Researcher: How does the starting minibinder sit on its target, an ArsR family transcriptional regulator?
Target sequence: MPEDLDRVWKALGDETRRSILDFLRDGPRTTTEIVAQFPQLSRFGVMKHIDVLREASLILTREQGRQRINTLNAVPIQQIYERWVSRYEGFWASTLLRIRDDAEPASAPEDPPRSTDPEDP
Starting design: SEERRAAALARLRRKAEEEAEELAREVGGNISEEDAREFSDFLFEIGAVVLAANPDEDNEDQALGLLEWLRDIFRDILRQ

A model of the two together, with the target as the first chain:
């Protein structure tokens, strides 16, 4: 059992972290926007939650100028599900691609490729 | 205590079953009872990891909340 799987579940076991992910379901958010969304918490507390989510690969953070933009990443959830329920494997691959494009789907004509690659480091 | 842990795991099992059945109904009923049971087992194992993470805290509510959250996520995806 890889520690990364336990890290994902432990990251998801906190209500505040789940609420942060819910906020990201509608599209990418800057770290400043996330901090503003949780005024009952200190900035440091929110940033610690973001770090936990990033360490579990549940969000992807990109720097653009002086801003940090955070995006929801459902890949770890899909990968864990596929390990436990093979009958749904193709279903989750399609779902994963839909989550990645969730914010505003462009009129892109490409079909998602099928991938069975090993886990990244 | 062992009795408290066993009771929490039993409640988690029931919650996992309820959430999997609800998801199956919401996506149009194309999922057999066997498929729903397999998904329920998946949810239960996820919740058990959360429940074990901090034994001295009230982790049951966190585990139950996670299962509901996952069902909501998957429902939204599967309905599109």
């Amino acid at each position: 059992m890889p520690e990364d799987l336990d890290r994902v579940w432990k990251a998801l076991g906190d209500e505040t972290r789940r609420s942060i992910l819910d906020f990201l379901r509608d599209g990418p958010r800057t770290t400043t926007e996330i901090v503003a969304q949780f005024p009952q918490l200190s900035r440091f507390g929110v940033m610690k939650h973001i770090d936990v989510l990033r360490e579990a690969s549940l969000i992807l953070t990109r720097e653009q100028g002086r801003q940090r933009i955070n995006t929801l990443n459902a890949v770890p959830i899909q990968q864990i599900y596929e390990r436990w329920v093979s009958r749904y494997e193709g279903f989750w691959a399609s779902t994963l691609l839909r989550i990645r494009d969730d914010a505003e789907p462009a009129s892109a004509p490409e079909d998602p490729p099928r991938s069975t690659d090993p886990e990244d480091p | 205590s062992e009795e408290r842990r066993a009771a929490a795991l039993a409640r988690l099992r029931r919650k996992a079953e309820e959430e999997a059945e609800e998801l199956a109904r919401e996506v149009g009923g194309n999922i057999s009872e066997e498929d729903a049971r397999e998904f329920s087992d998946f949810l239960f194992e996820i919740g058990a990891v959360v429940l074990a993470a901090n034994p001295d805290e009230d982790n049951e509510d966190q585990a139950l909340g996670l299962l509901e959250w996952l069902r909501d996520i998957f429902r939204d995806i599967l309905r599109q």

Modeller: The structures and binding effects here all come from computation on modelled interfaces, not from measurement. The binder uses its second and third helices. From helix 2, Ile46, Val49 and Val50 gather around the target's Trp9, while Phe42 meets its Ile80 and Trp84. From helix 3, Leu66 and Trp69 rest on the target's Leu12, and Asp76 forms a salt bridge with its Arg25.

Researcher: Is binding predicted to survive V27T+I46A intact?

Modeller: Yes, and it improves greatly. Binder position 27, in helix 1, makes no steady contact with either side chain. Ala46 still touches the target's Trp9, as Ile46 did, though the binder's Val50 loses that ring. A smaller residue may seat Trp9 more comfortably, but neither replacement can be credited separately. Both enter the baseline, our best design so far.

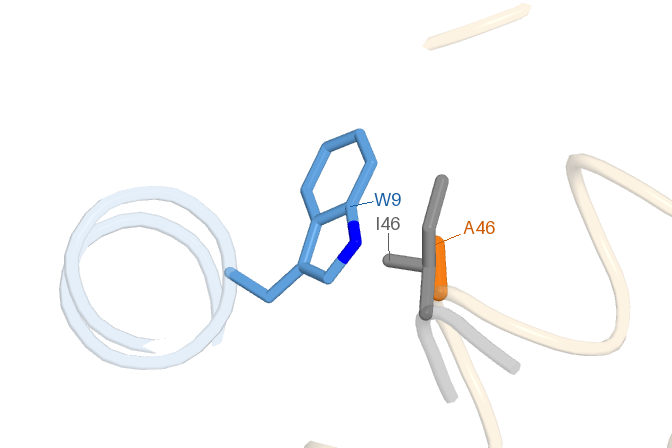
I46A beside the target's Trp9, with the old side chain gray, the new one orange and target residues blue. Throughout, dashed lines are the polar contacts of just the one model drawn; the description keeps to bonds found in a majority of the models.

Researcher: Does F42L+L66Y compromise predicted binding relative to that baseline?

Modeller: Yes, severely. The binder's Phe42 lay against the target's Trp9, Ile80, Tyr81 and Trp84, and its Leu66 against Leu12. The variant has no reliable pose, so this step cannot show which replacement is responsible.

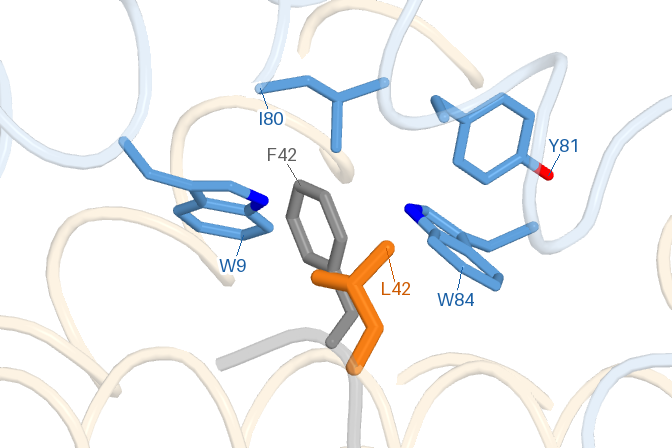
F42L with the target's Trp9, Ile80, Tyr81 and Trp84.

Researcher: Is complex formation predicted to be favoured or disfavoured by I77R?

Modeller: Strongly disfavoured. The binder's Ile77, in helix 3, touched the target's Gln78, whereas arginine finds no lasting partner. The binder's Gln62 also lets go of the target's Asp14 and Glu15. A long, charged side chain seems a poor substitute for compact hydrophobic packing here.

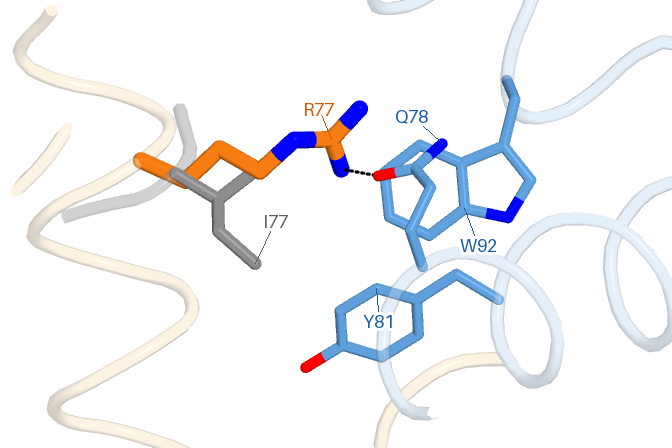
I77R near the target's Gln78, Tyr81 and Trp92, with the old binder overlaid on the new pose.

Researcher: What happens to predicted binding if we go with L66F?

Modeller: It gets much weaker. The binder's Leu66 had the target's Leu12 as its partner, and with phenylalanine no convincing pose emerges. An aromatic ring may be too bulky here, which could also explain the earlier result involving tyrosine.

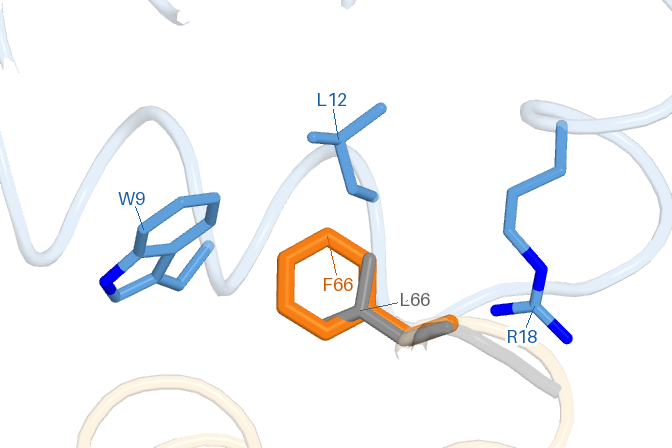
L66F overlaid on the earlier pose, near the target's Trp9, Leu12 and Arg18.

Researcher: Should Q62N be avoided?

Modeller: Not necessarily; it's predicted to be neutral. The binder's Gln62 lay along the target's Gly13 to Glu15, hydrogen-bonding to the Glu15 backbone and to Arg18. In a shifted pose, the shorter asparagine bonds to the Gly13 backbone and keeps a backbone-mediated link with Arg18. The binder's Phe74 and Leu78 gain packing, which may compensate. The baseline keeps glutamine.

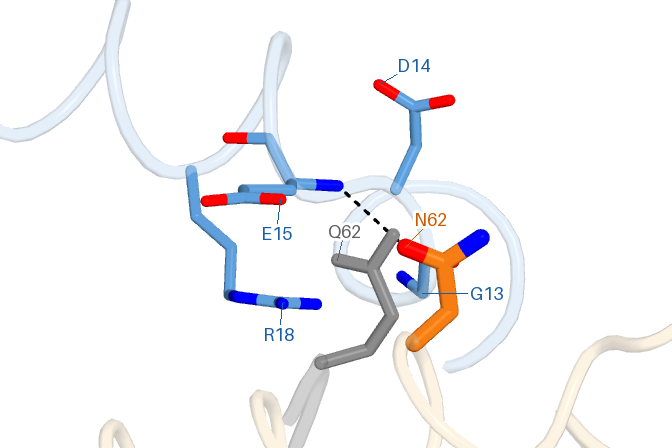
Q62N with the target's Gly13, Asp14, Glu15 and Arg18.

Researcher: Does modelled binding come through E34S intact?

Modeller: Yes, essentially unchanged. Neither glutamate nor serine at this spot in the binder's helix 2 holds on to the target, so the charge appears to matter little. Glu34 stays.

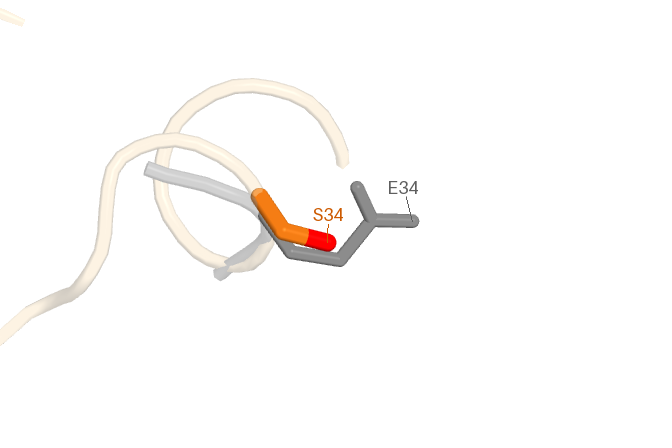
E34S with the old binder overlaid on the new pose and no target residue close enough to draw.

Researcher: Does S32P set binding back relative to the baseline?

Modeller: No, it's a predicted improvement. Neither residue makes steady target contact from this binder loop, but the pose moves. The binder's Asp35 replaces Glu38 against the target's Tyr88, and its Phe74 gains the target's Ile80 and Trp84. Proline restricts the backbone, so it may help indirectly by shaping the approach to helix 2. Pro32 joins the baseline.

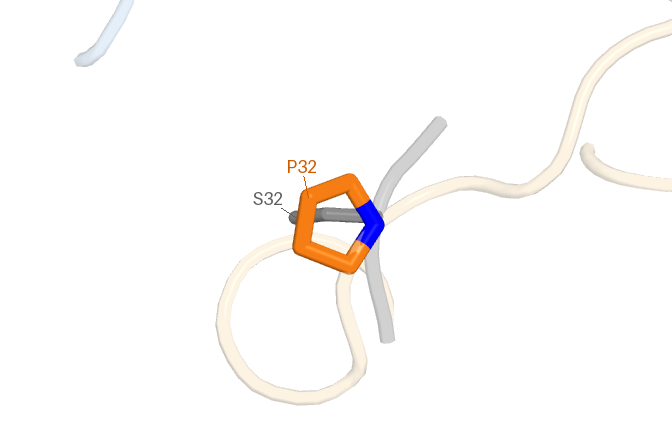
S32P with the old binder overlaid on the new pose and no target residue near enough to show.

Researcher: Do the predictions favour or disfavour the complex with F42L alone?

Modeller: They favour it. The binder's Phe42 touched the target's Trp9, Ile80, Arg83 and Trp84; leucine keeps only Trp9 and Ile80. As the pose adjusts, the binder's Pro32 reaches the target's Phe91, and its Leu66 reaches Arg18. A smaller hydrophobe may let the surfaces settle together. This casts suspicion on L66Y in the earlier pair, although the baseline then was different. Leu42 is carried forward.

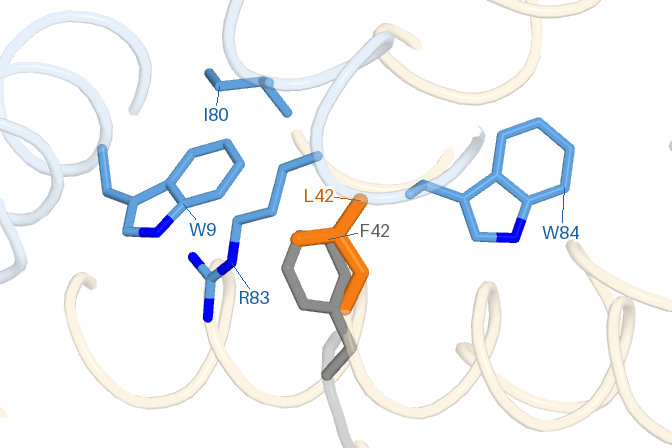
F42L with the target's Trp9, Ile80, Arg83 and Trp84.

Researcher: What happens if we go with E45D+A53R?

Modeller: Predicted binding gets weaker. In the binder's helix 2, Glu45 grazed the target's Leu5 and Trp9, and aspartate grazes only Trp9. The binder's Ala53 touched the target's Lys10; arginine adds hydrogen bonds to the Lys10 and Gly13 backbones but brings its charge near the target's Arg17. Repulsion may outweigh those bonds, though the two replacements aren't separated.

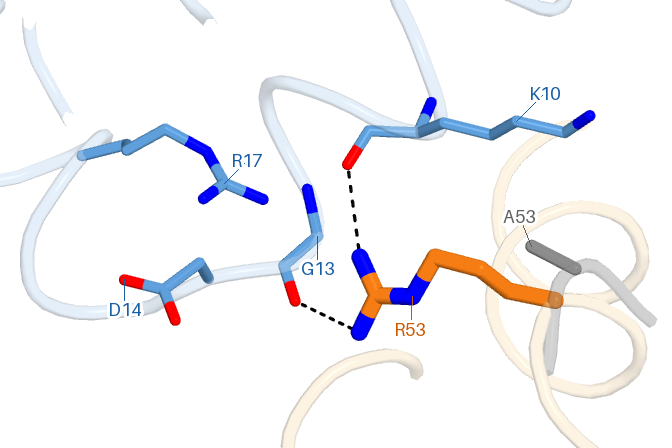
A53R with the target's Lys10, Gly13, Asp14 and Arg17.

Researcher: Should we steer clear of F74I?

Modeller: Yes, predicted binding drops sharply. From helix 3, the binder's Phe74 spanned the target's Ile80, Tyr81 and Trp84. Isoleucine reaches only Trp84, and the pose shifts, costing contacts at the binder's Pro32 and Gln62. This patch seems to need a broad ring as well as hydrophobicity.

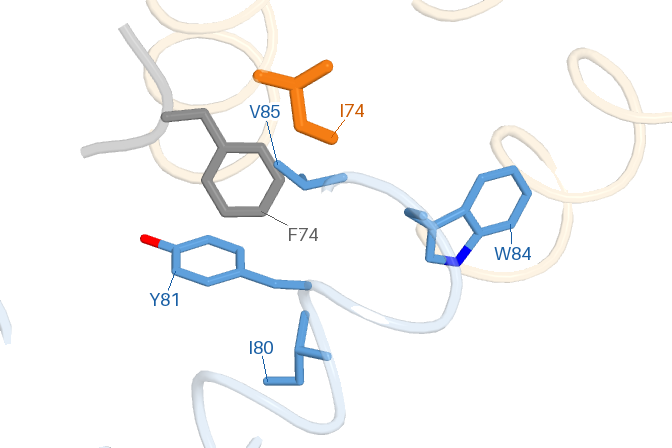
F74I with the target's Ile80, Tyr81, Trp84 and Val85.

Researcher: Is binding expected to survive W69N?

Modeller: No, it weakens drastically. The binder's Trp69 covered the target's Leu12, Arg18, Leu21 and Ile77 and hydrogen-bonded to its Asp22. With asparagine the complex has no dependable pose. A small amide can donate a hydrogen bond, but presumably cannot replace that large packing surface.

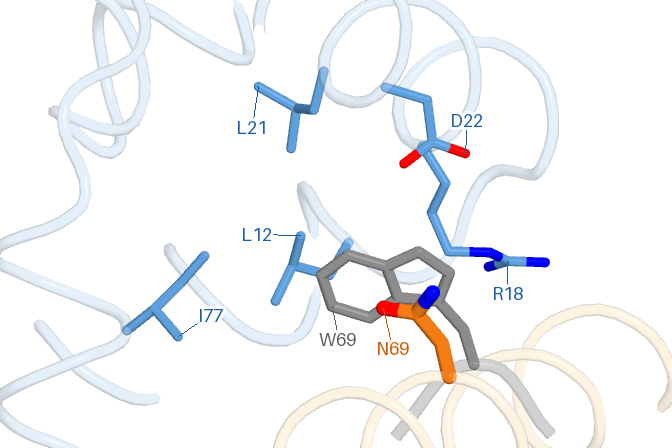
W69N with the target's Leu12, Arg18, Leu21, Asp22 and Ile77.

Researcher: Does D35N+L66V compromise binding against the baseline?

Modeller: Yes, according to the prediction. Like Asp35, the binder's Asn35 has a backbone hydrogen bond with the target's Trp84 and touches Tyr88; it adds packing on Trp84 and Trp92. The binder's Val66 keeps the target's Leu12 but loses the Arg18 contact that leucine made. Valine may be too short, but either replacement could be responsible.

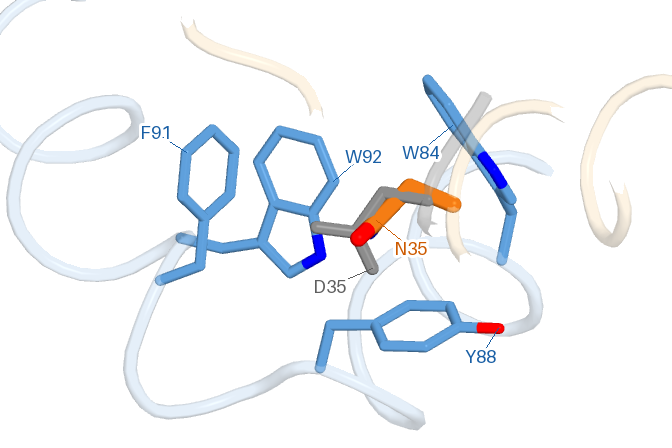
D35N with the target's Trp84, Tyr88, Phe91 and Trp92.

Researcher: Is the modelled complex favoured or disfavoured by E45I?

Modeller: Heavily disfavoured. The binder's Glu45 only brushed the target's Leu5 and Trp9, and isoleucine makes no steady contact. The pose moves, and the binder's Pro32 leaves the target's Phe91. These modest contact changes don't explain so large an effect.

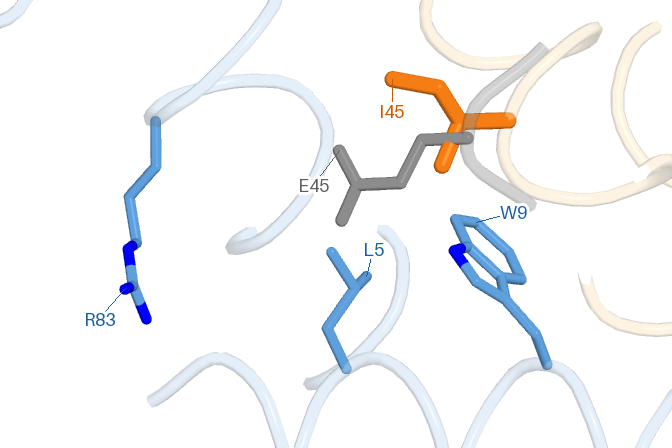
E45I with the target's Leu5, Trp9 and Arg83.

Researcher: What becomes of binding with F39V?

Modeller: It's predicted to get far weaker. The binder's Phe39, in helix 2, rested on the target's Trp84. Valine keeps that contact and adds packing and a backbone hydrogen bond with Tyr88. However, the binder's Gln62 and Leu66 lose the target's Arg18, and its Leu78 loses Tyr81. The phenyl ring may support the arrangement that holds helix 3 against the target.

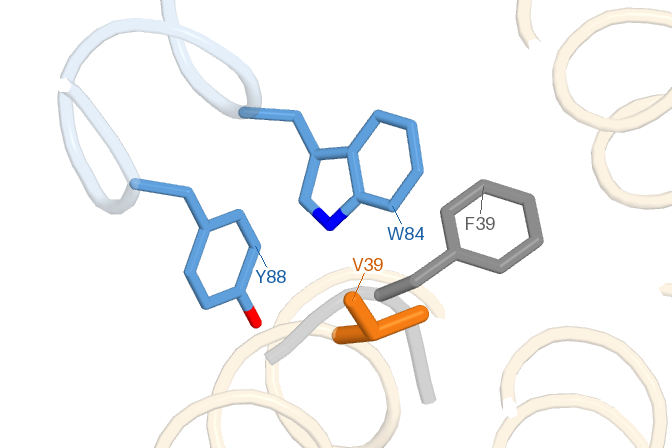
F39V with the target's Trp84 and Tyr88.

Researcher: Should I73L be avoided?

Modeller: Not necessarily; predicted binding is about the same. The binder's Ile73 skimmed the target's Arg25 and Ile77, and leucine sits more firmly on the latter. In the shifted pose, the binder's Gln62 loses its bond to the target's Arg18, and its Leu78 leaves Trp92. Gains and losses may cancel, and the baseline retains Ile73.

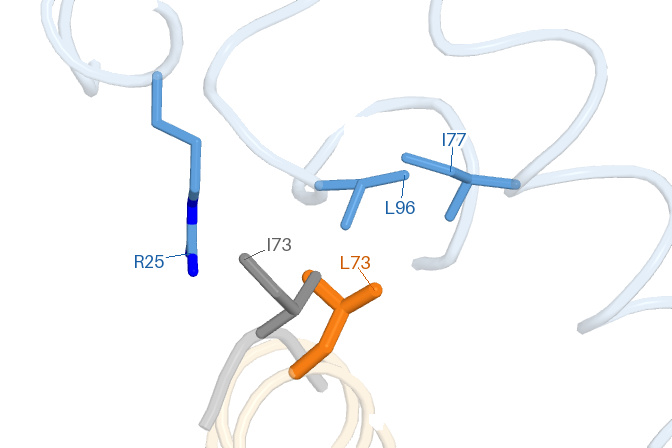
I73L with the target's Arg25, Ile77 and Leu96.

Researcher: Does predicted binding hold up under F74N?

Modeller: No, it falls steeply. The binder's Asn74 gives up the target's Ile80, Tyr81 and Trp84 and touches Trp92 instead. The binder moves, with its Ile77 and Leu78 gaining contacts around that residue while its Leu42 loses the target's Trp9 and Ile80. As with isoleucine, losing the ring seems to unseat the interface.

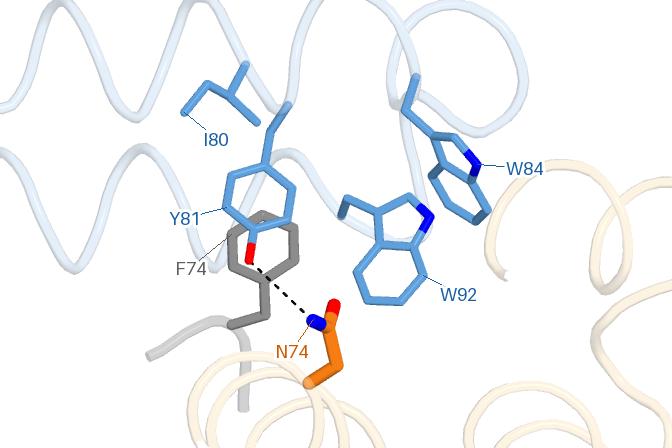
F74N with the target's Ile80, Tyr81, Trp84 and Trp92.

Researcher: Does W69Y compromise binding relative to the baseline?

Modeller: Yes, it's predicted to. The binder's Tyr69 keeps only the target's Arg18, losing tryptophan's packing on Leu12, Leu21 and Ile77 and its bond to Asp22. The pose shifts, and the binder's Gln62 loses its hydrogen bonds too. The penalty is milder than with asparagine, suggesting that a ring helps but tryptophan's size and shape fit better.

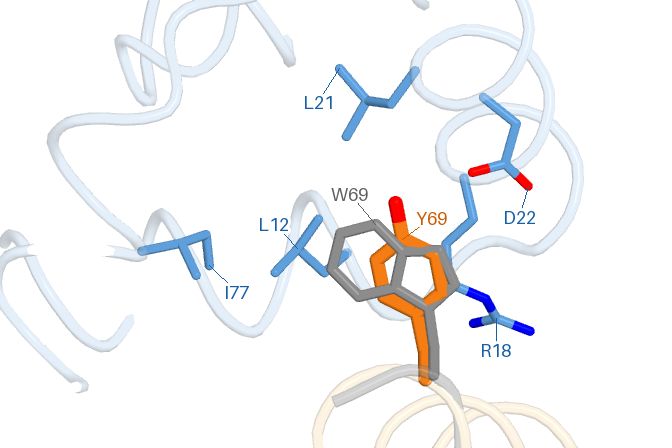
W69Y with the target's Leu12, Arg18, Leu21, Asp22 and Ile77.

Researcher: Is complex formation expected to be favoured or disfavoured by Q62A?

Modeller: Disfavoured. The binder's Gln62 touched the target's Gly13 and Asp14 and bonded to Arg18 and the Glu15 backbone. Alanine merely grazes Gly13 and Arg18. Since asparagine is tolerated, the useful feature is probably an amide that can hydrogen-bond here.

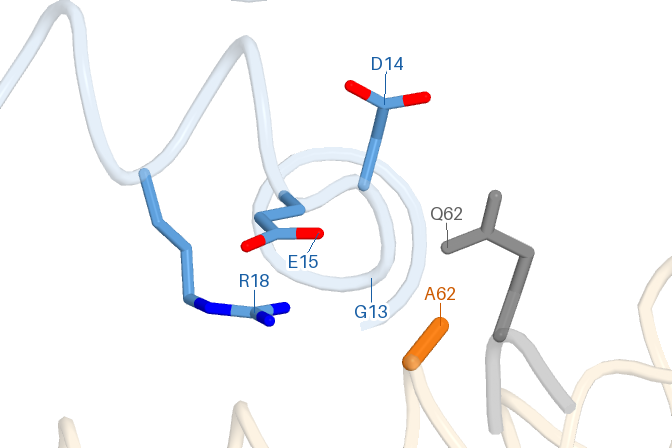
Q62A with the target's Gly13, Asp14, Glu15 and Arg18.

Researcher: What happens to predicted binding if we go with D35G?

Modeller: It improves. The binder's Gly35 keeps the backbone hydrogen bond with the target's Trp84 and gives up aspartate's contact with Tyr88. The binder's Pro32 moves from the target's Phe91 onto Tyr88, while Leu66 and Leu78 shed some packing. Removing a charged side chain may make room among these aromatic rings. Gly35 enters the baseline.

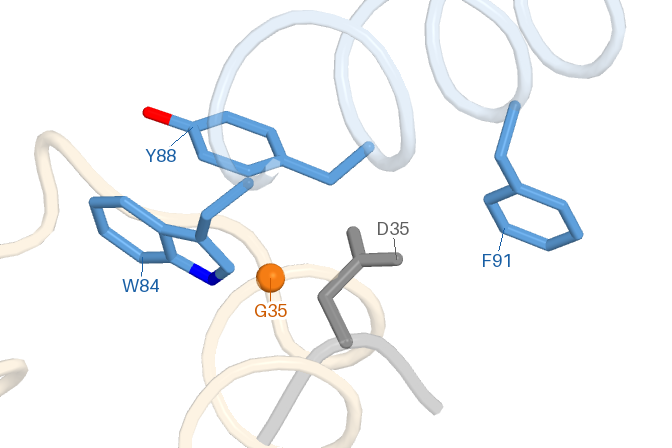
D35G with the target's Trp84, Tyr88 and Phe91.

Researcher: Which design comes out best overall?

Modeller: The one carrying V27T+S32P+D35G+F42L+I46A. It has a confidently modelled interface and is predicted to bind far better than the start.
Final design: SEERRAAALARLRRKAEEEAEELARETGGNIPEEGAREFSDLLFEAGAVVLAANPDEDNEDQALGLLEWLRDIFRDILRQ

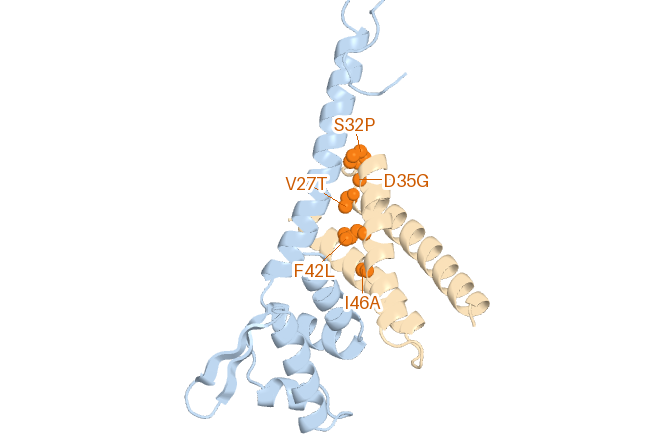
The final complex, with the target pale blue, the binder pale orange and side chains that differ from the start as orange spheres.

Researcher: What does this target want from a binder?

Modeller: The predictions favour large aromatics at three binder positions: Trp69 over the target's Leu12 and Leu21, bonded to Asp22; Phe74 across its Ile80, Tyr81 and Trp84; and Phe39 on its Trp84. Against the target's Trp9 they favour more compact hydrophobes, Leu42 and perhaps Ala46, which only appears together with Thr27.

Elsewhere on the binder, they favour leucine at 66, an amide at 62 for the target's Gly13 to Arg18 stretch, and Pro32 with Gly35 beside its Trp84 and Tyr88. The binder's Glu38 and Asp76 form modelled salt bridges with the target's Arg87 and Arg25, though no step tests their value.

They argue against shrinking the three aromatics, and against a ring at binder position 66, alanine at 62, arginine at 77, isoleucine at 45 and possibly a positive charge near the target's Arg17. Extra local contacts are not enough on their own: the predictions favour side chains that let helices 2 and 3 sit on the target together.